The target, a bacterial NIPSNAP domain-containing protein: MDWGLHERKEGAMIVELRTYRLKAGCCEAFLEAFRAKSMPAHAEIGMKIAGPWVSLEEPDTFFFMRGFPDMESREPMKAKFYEGELWKRELEAQLMPMIVSYEVVLVEMREDGVKWT

The starting design, an 88-residue minibinder: MSKIDEILEYVERGKLLDPEKAEEAKEKIEKLSPEELKELIEKLSKINPKTVNPVEVFLLFKLIAEVLEEKGLEDLAKIAKKKAYQQF

This is the structural model for those sequences.
Amino acid sequence: MDWGLHERKEGAMIVELRTYRLKAGCCEAFLEAFRAKSMPAHAEIGMKIAGPWVSLEEPDTFFFMRGFPDMESREPMKAKFYEGELWKRELEAQLMPMIVSYEVVLVEMREDGVKWT
Amino acid sequence: MSKIDEILEYVERGKLLDPEKAEEAKEKIEKLSPEELKELIEKLSKINPKTVNPVEVFLLFKLIAEVLEEKGLEDLAKIAKKKAYQQF
Repeated sequence: MDWGLHERKEGAMIVELRTYRLKAGCCEAFLEAFRAKSMPAHAEIGMKIAGPWVSLEEPDTFFFMRGFPDMESREPMKAKFYEGELWKRELEAQLMPMIVSYEVVLVEMREDGVKWT
Repeated sequence: MSKIDEILEYVERGKLLDPEKAEEAKEKIEKLSPEELKELIEKLSKINPKTVNPVEVFLLFKLIAEVLEEKGLEDLAKIAKKKAYQQF
């Protein structure tokens, strides 16, 4: 069954606009693991990533976008990552202690509106 | 205040990022019956996400899942884990 909205225009996708605030001094270590491990694992599952971008004004703060083909696929795709062995055996213990808070804004946008990595 | 409400206070006051407070919360969770654990999951799921730090909600669901696994309640532990990951 198609997971998309029947009335959605072709080329639309669901995107999370994400802000992460990290413990003092943690941004470099977090992003090293994020780029080396988290991003490739997302791509293997089919989730798209744009960023990361470090804040110019707030210390230890970064942003990224996480994209999904439709709303119905979002939770199953996230589950594949967070229930996977990489997250459970390695990334949860490494990354979660560095996070103070995060925010998510959910939007719809055209797939060609962003250069995905 | 009920046992469950005391545990939820950790999230509402943002205490779980402190490892000592997380251990205190886990000890309280360990004392709950299976029925009380189900109620805790239900109430935590109903907290308005705009009123709390989602890292705290994630951490509490993970603590609940750990206790459920230790008690051999694997199906319920899977539910708590799924709810934790849904915070991301």

The target site combined helical residues E75, K78, Y82, E83, W87, E92 and M96 with strand residues R18, R66, V100, S101 and Y102, and loop residue I99. The binder approached it mainly through helices 4 and 5 and its C-terminus. All structures and binding effects described here were computed, not measured.

## Step 1: Q87->V and F88->Q

Changing the binder's last two residues, Q87->V and F88->Q, greatly improved predicted binding. Both kept their backbone hydrogen bonds, position 87 to target Y102 and position 88 to target R18 and R66. Glutamine 88 still lay against target Y82 and M96 but lost phenylalanine's contact with W87. A slimmer, polar residue may suit this partly charged pocket, though neither change was tested alone. The pair became the template, the best design so far and the basis for further changes.

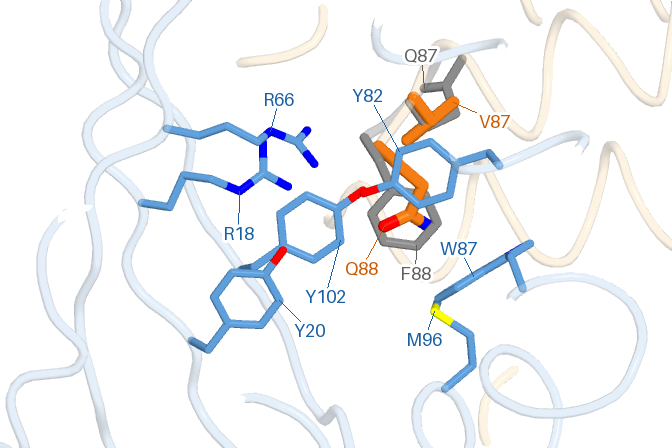
Q87->V and F88->Q near target R18, R66 and Y102, with old side chains gray, new ones orange and target residues blue. Dashes in these pictures mark polar contacts in a single prediction; a bond that most other predictions lack is treated as absent in the text.

## Step 2: Q88->N

Shortening the terminal residue, Q88->N, reduced predicted binding. Asparagine gained a hydrogen bond to target Y102 but no longer touched M96, suggesting that glutamine's reach mattered.

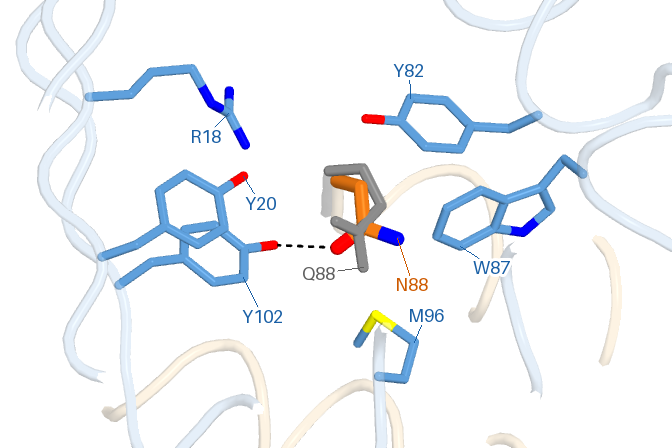
Q88->N beside target Y82, M96 and Y102.

## Step 3: Q88->Y

Q88->Y was computed to be strongly unfavorable. The binder could not be placed reliably, so no contacts explain the result, although the rigid ring may have been hard to accommodate.

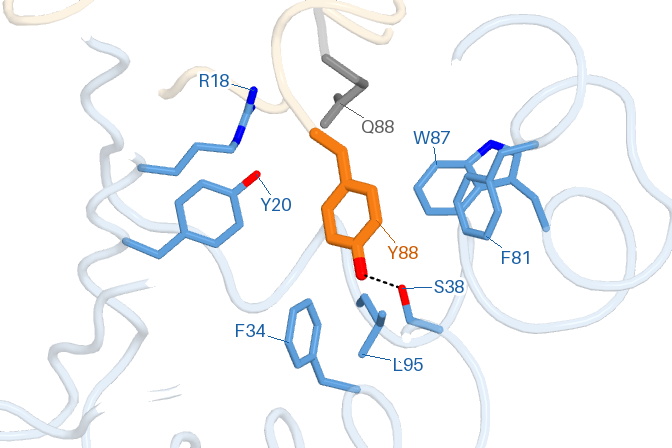
Q88->Y with target R18, Y20 and W87.

## Step 4: V55->W

In helix 4, V55->W was predicted to destabilize the complex greatly. Valine had rested on target I99, S101 and Y102, whereas tryptophan reached toward Y82, W87, E92 and M96. The binder shifted, and its N53 lost a hydrogen bond to the target V100 backbone. The large indole apparently fitted only by displacing other interactions.

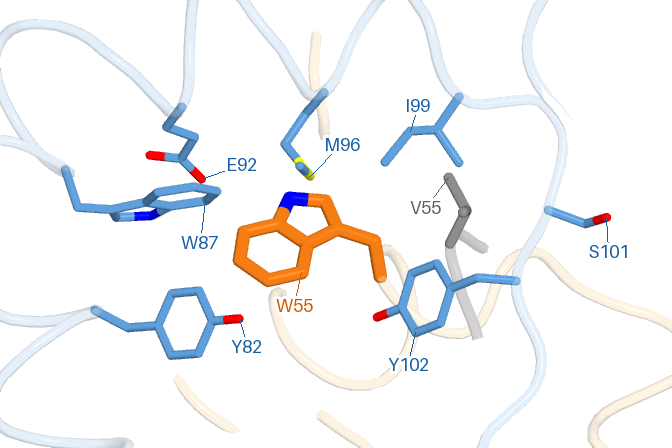
V55->W among target W87, M96, I99 and Y102.

## Step 5: P54->A and V55->I

Predicted affinity was lower with P54->A and V55->I. Alanine preserved the contact with target Y102, while isoleucine exchanged target S101 for M96. These contacts offer no clear cause; losing proline's rigidity near the start of helix 4 is one possibility.

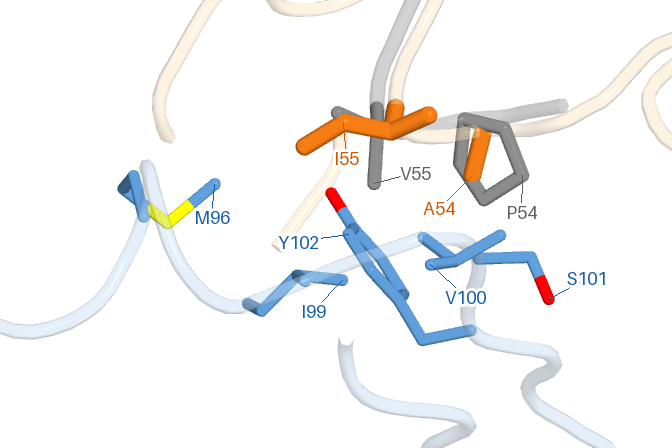
P54->A and V55->I near target M96, I99 and Y102.

## Step 6: V55->L and Q88->N

Together, V55->L and Q88->N left predicted binding essentially unchanged, and the template stayed. Leucine touched target I99, V100 and Y102, and binder Y85 gained a hydrogen bond to target E92. Since Q88->N alone had been unfavorable, leucine probably offset its cost.

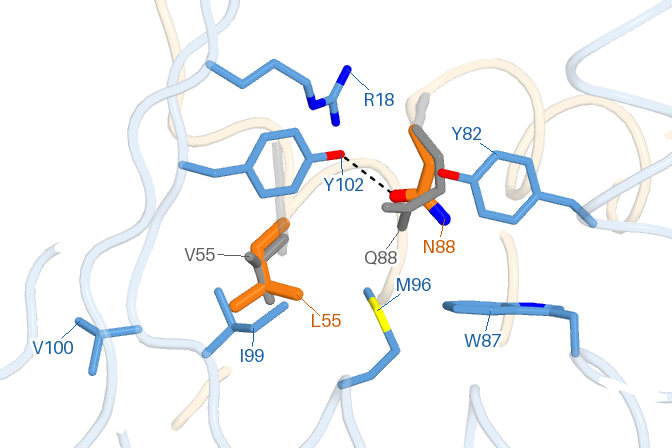
V55->L and Q88->N with target Y82, I99, V100 and Y102.

## Step 7: K82->Y and Q86->N

The helix 5 changes K82->Y and Q86->N were predicted to impair binding. The lysine had only grazed target E83. Both new residues met target E75, the tyrosine through a hydrogen bond, so added contacts were not enough. Removing a positive charge near two glutamates may have cost more.

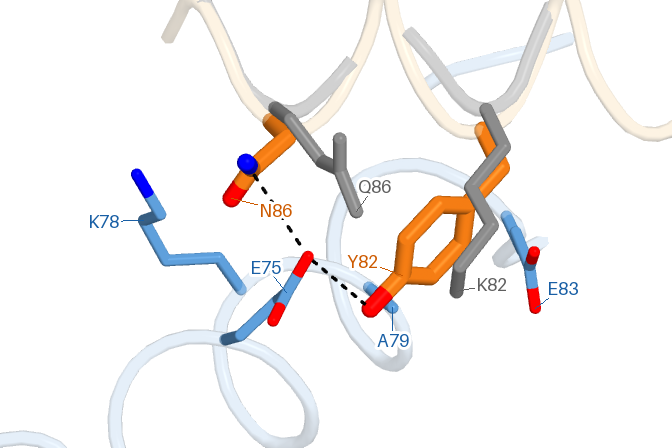
K82->Y and Q86->N facing target E75, K78 and E83.

## Step 8: K62->N

K62->N, in helix 4, sharply reduced predicted binding. The lysine had formed a salt bridge with target E92, which a short, neutral asparagine cannot reproduce. No dependable binding arrangement emerged, suggesting that this charge pair helped anchor the binder.

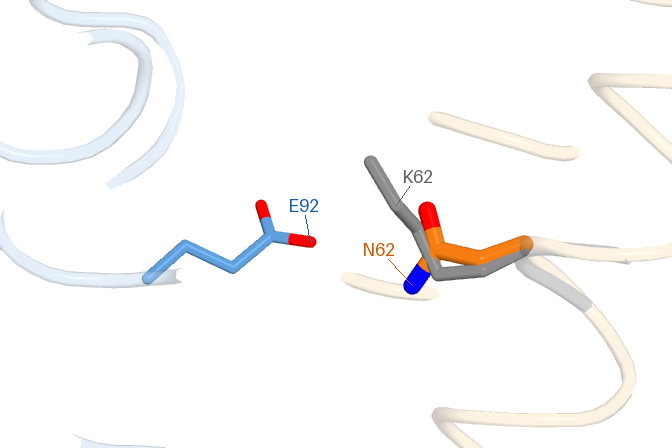
K62->N overlaid on the template's pose, beside target E92.

## Step 9: Y85->D and Q86->W

Combining Y85->D with Q86->W was computed to be unfavorable. Aspartate stayed against target Y82 but brought negative charge near E92. Tryptophan leaned on target E75, and position 86 lost its backbone hydrogen bond to target K78. Either change could have been responsible.

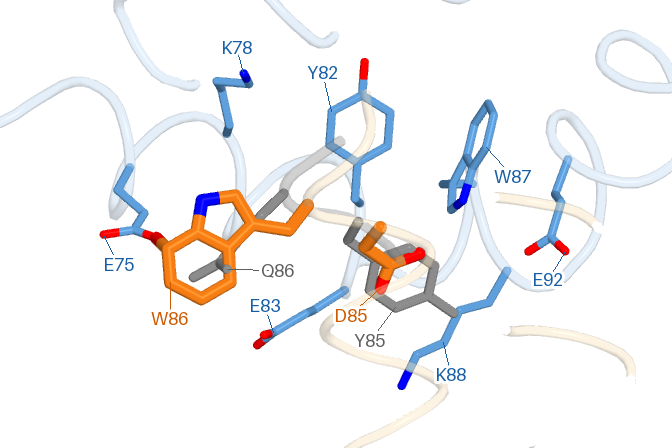
Y85->D and Q86->W near target E75, K78, Y82 and E92.

## Step 10: F58->Y and Y85->D

With F58->Y and Y85->D, predicted affinity was higher. In helix 4, tyrosine kept phenylalanine's packing against target E92 and M96 and added a hydrogen bond to E92. Aspartate again sat near that like charge, making the new hydroxyl a plausible explanation, though it was never tested alone. Both changes entered the template.

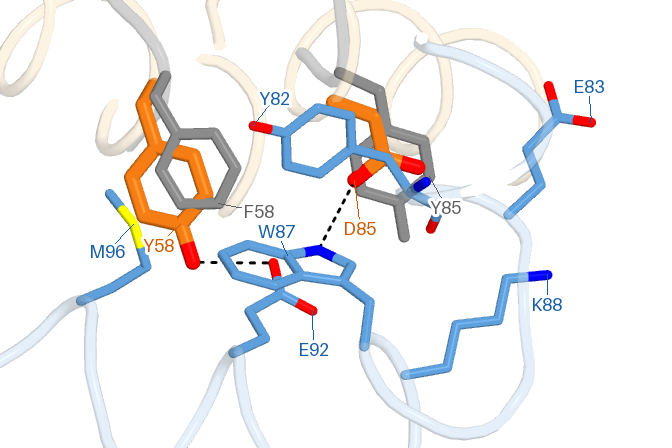
F58->Y and Y85->D around target Y82, E92 and M96.

## Step 11: Y58->W and Q88->W

Introducing two tryptophans, Y58->W and Q88->W, was predicted to impair binding severely. Position 58 kept its contacts, while position 88 added target W87, I99 and Y102. The contacts do not explain the loss, but a poor fit at the terminus would be consistent with step 3.

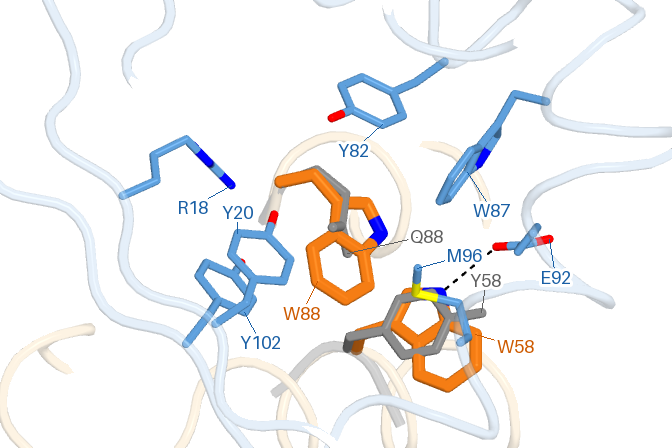
Y58->W and Q88->W among target W87, E92, M96 and Y102.

## Step 12: N53->R and P54->N

N53->R and P54->N, where a loop enters helix 4, were computed to be about neutral and were not kept. Contacts with target S101 and Y102 survived, but the hydrogen bond to the V100 backbone disappeared. A new one between binder Y58 and target W87 may have compensated.

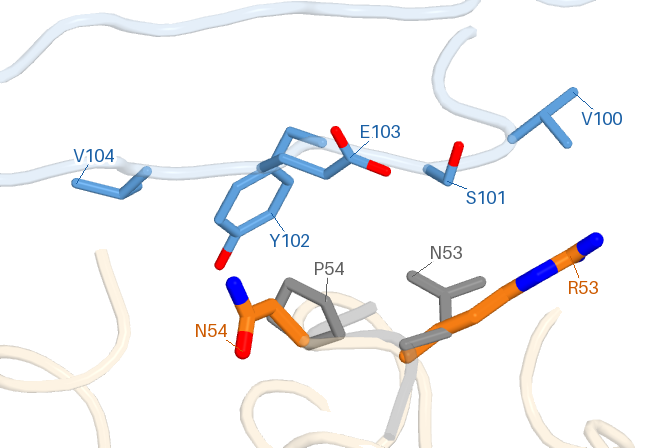
N53->R and P54->N along target V100, S101 and Y102.

## Step 13: P54->V and D85->R

Predicted affinity was much lower after P54->V and D85->R. Valine still touched target Y102, and arginine formed salt bridges with target E75 and E83. However, binder K82 lost its own bridge to target E83, and binder Q86 its backbone bond to target K78. Those disruptions, the loss of proline, or both may have outweighed the new charge pairs.

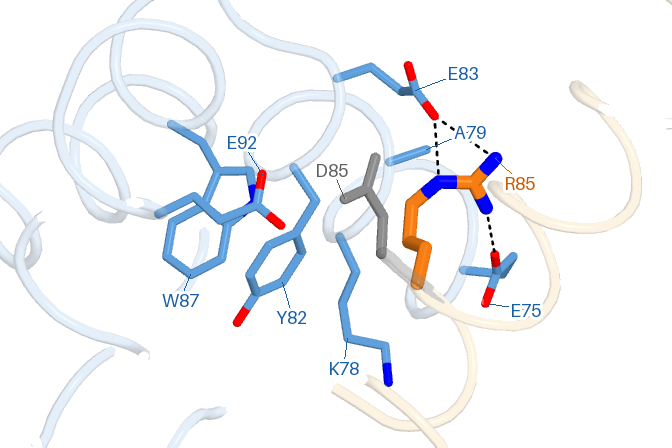
D85->R near target E75, K78, Y82 and E83.

## Step 14: V55->F

V55->F was predicted to stabilize the complex. Phenylalanine kept target I99 and Y102 and traded polar S101 for hydrophobic M96. Binder V87 lost its backbone bond to target Y102 but settled against that residue, as did binder Q88, which also hydrogen-bonded to it. The ring seemingly filled this patch without the displacement tryptophan had caused, and it joined the template.

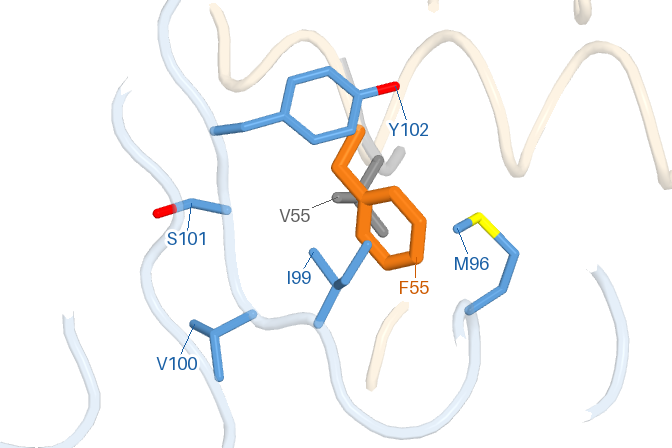
V55->F against target M96, I99 and Y102.

## Step 15: Q88->M

At the terminus, Q88->M reduced predicted binding. Methionine, similar in length, touched target Y82, M96 and Y102 but lost the hydrogen bond to Y102. Taken with step 2, this suggests that the position needed both reach and a polar tip.

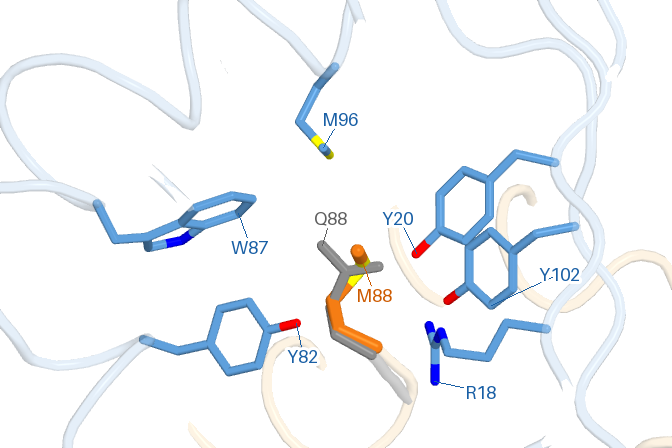
Q88->M beside target Y82, M96 and Y102.

## Step 16: F55->I

F55->I was computed to be unfavorable. Isoleucine reached only target I99, giving up M96 and Y102, and the binder's last two residues also stopped packing against target Y102. The smaller, branched side chain probably left the patch underfilled.

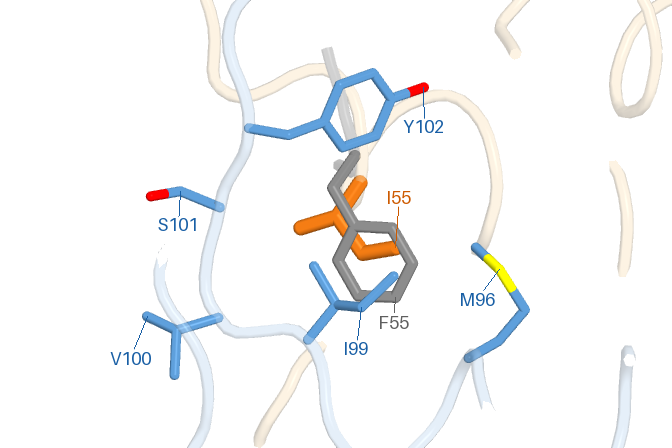
F55->I near target M96, I99 and Y102.

## The resulting design

The best design came from step 14 and carried V55->F, F58->Y, Y85->D, Q87->V and F88->Q. Its interface was modelled with confidence, and predicted binding was greatly improved over the start.

Its sequence: MSKIDEILEYVERGKLLDPEKAEEAKEKIEKLSPEELKELIEKLSKINPKTVNPFEVYLLFKLIAEVLEEKGLEDLAKIAKKKADQVQ

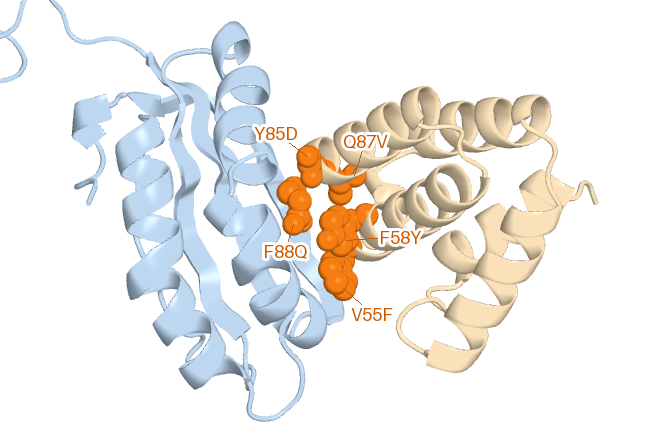
The final complex, with the target pale blue, the binder pale orange and changed side chains as orange spheres.

## What this target wants

On binder helix 4, the predictions favored phenylalanine at 55 to cover target M96, I99 and Y102, and lysine at 62 to pair with target E92. Tyrosine at 58 also hydrogen-bonded to that glutamate, though its gain came jointly with aspartate at 85. At the binder's end, they favored glutamine at 88, introduced alongside valine at 87, with its backbone bonded to target R18 and R66 and its amide reaching target Y102.

The predictions argued against tryptophan at binder position 55, aromatic or shortened side chains at 88, and removing the lysine at 62. No pair of changes replacing binder P54 or Q86 helped. Extra contacts often failed to improve predicted binding, particularly when existing ones were lost.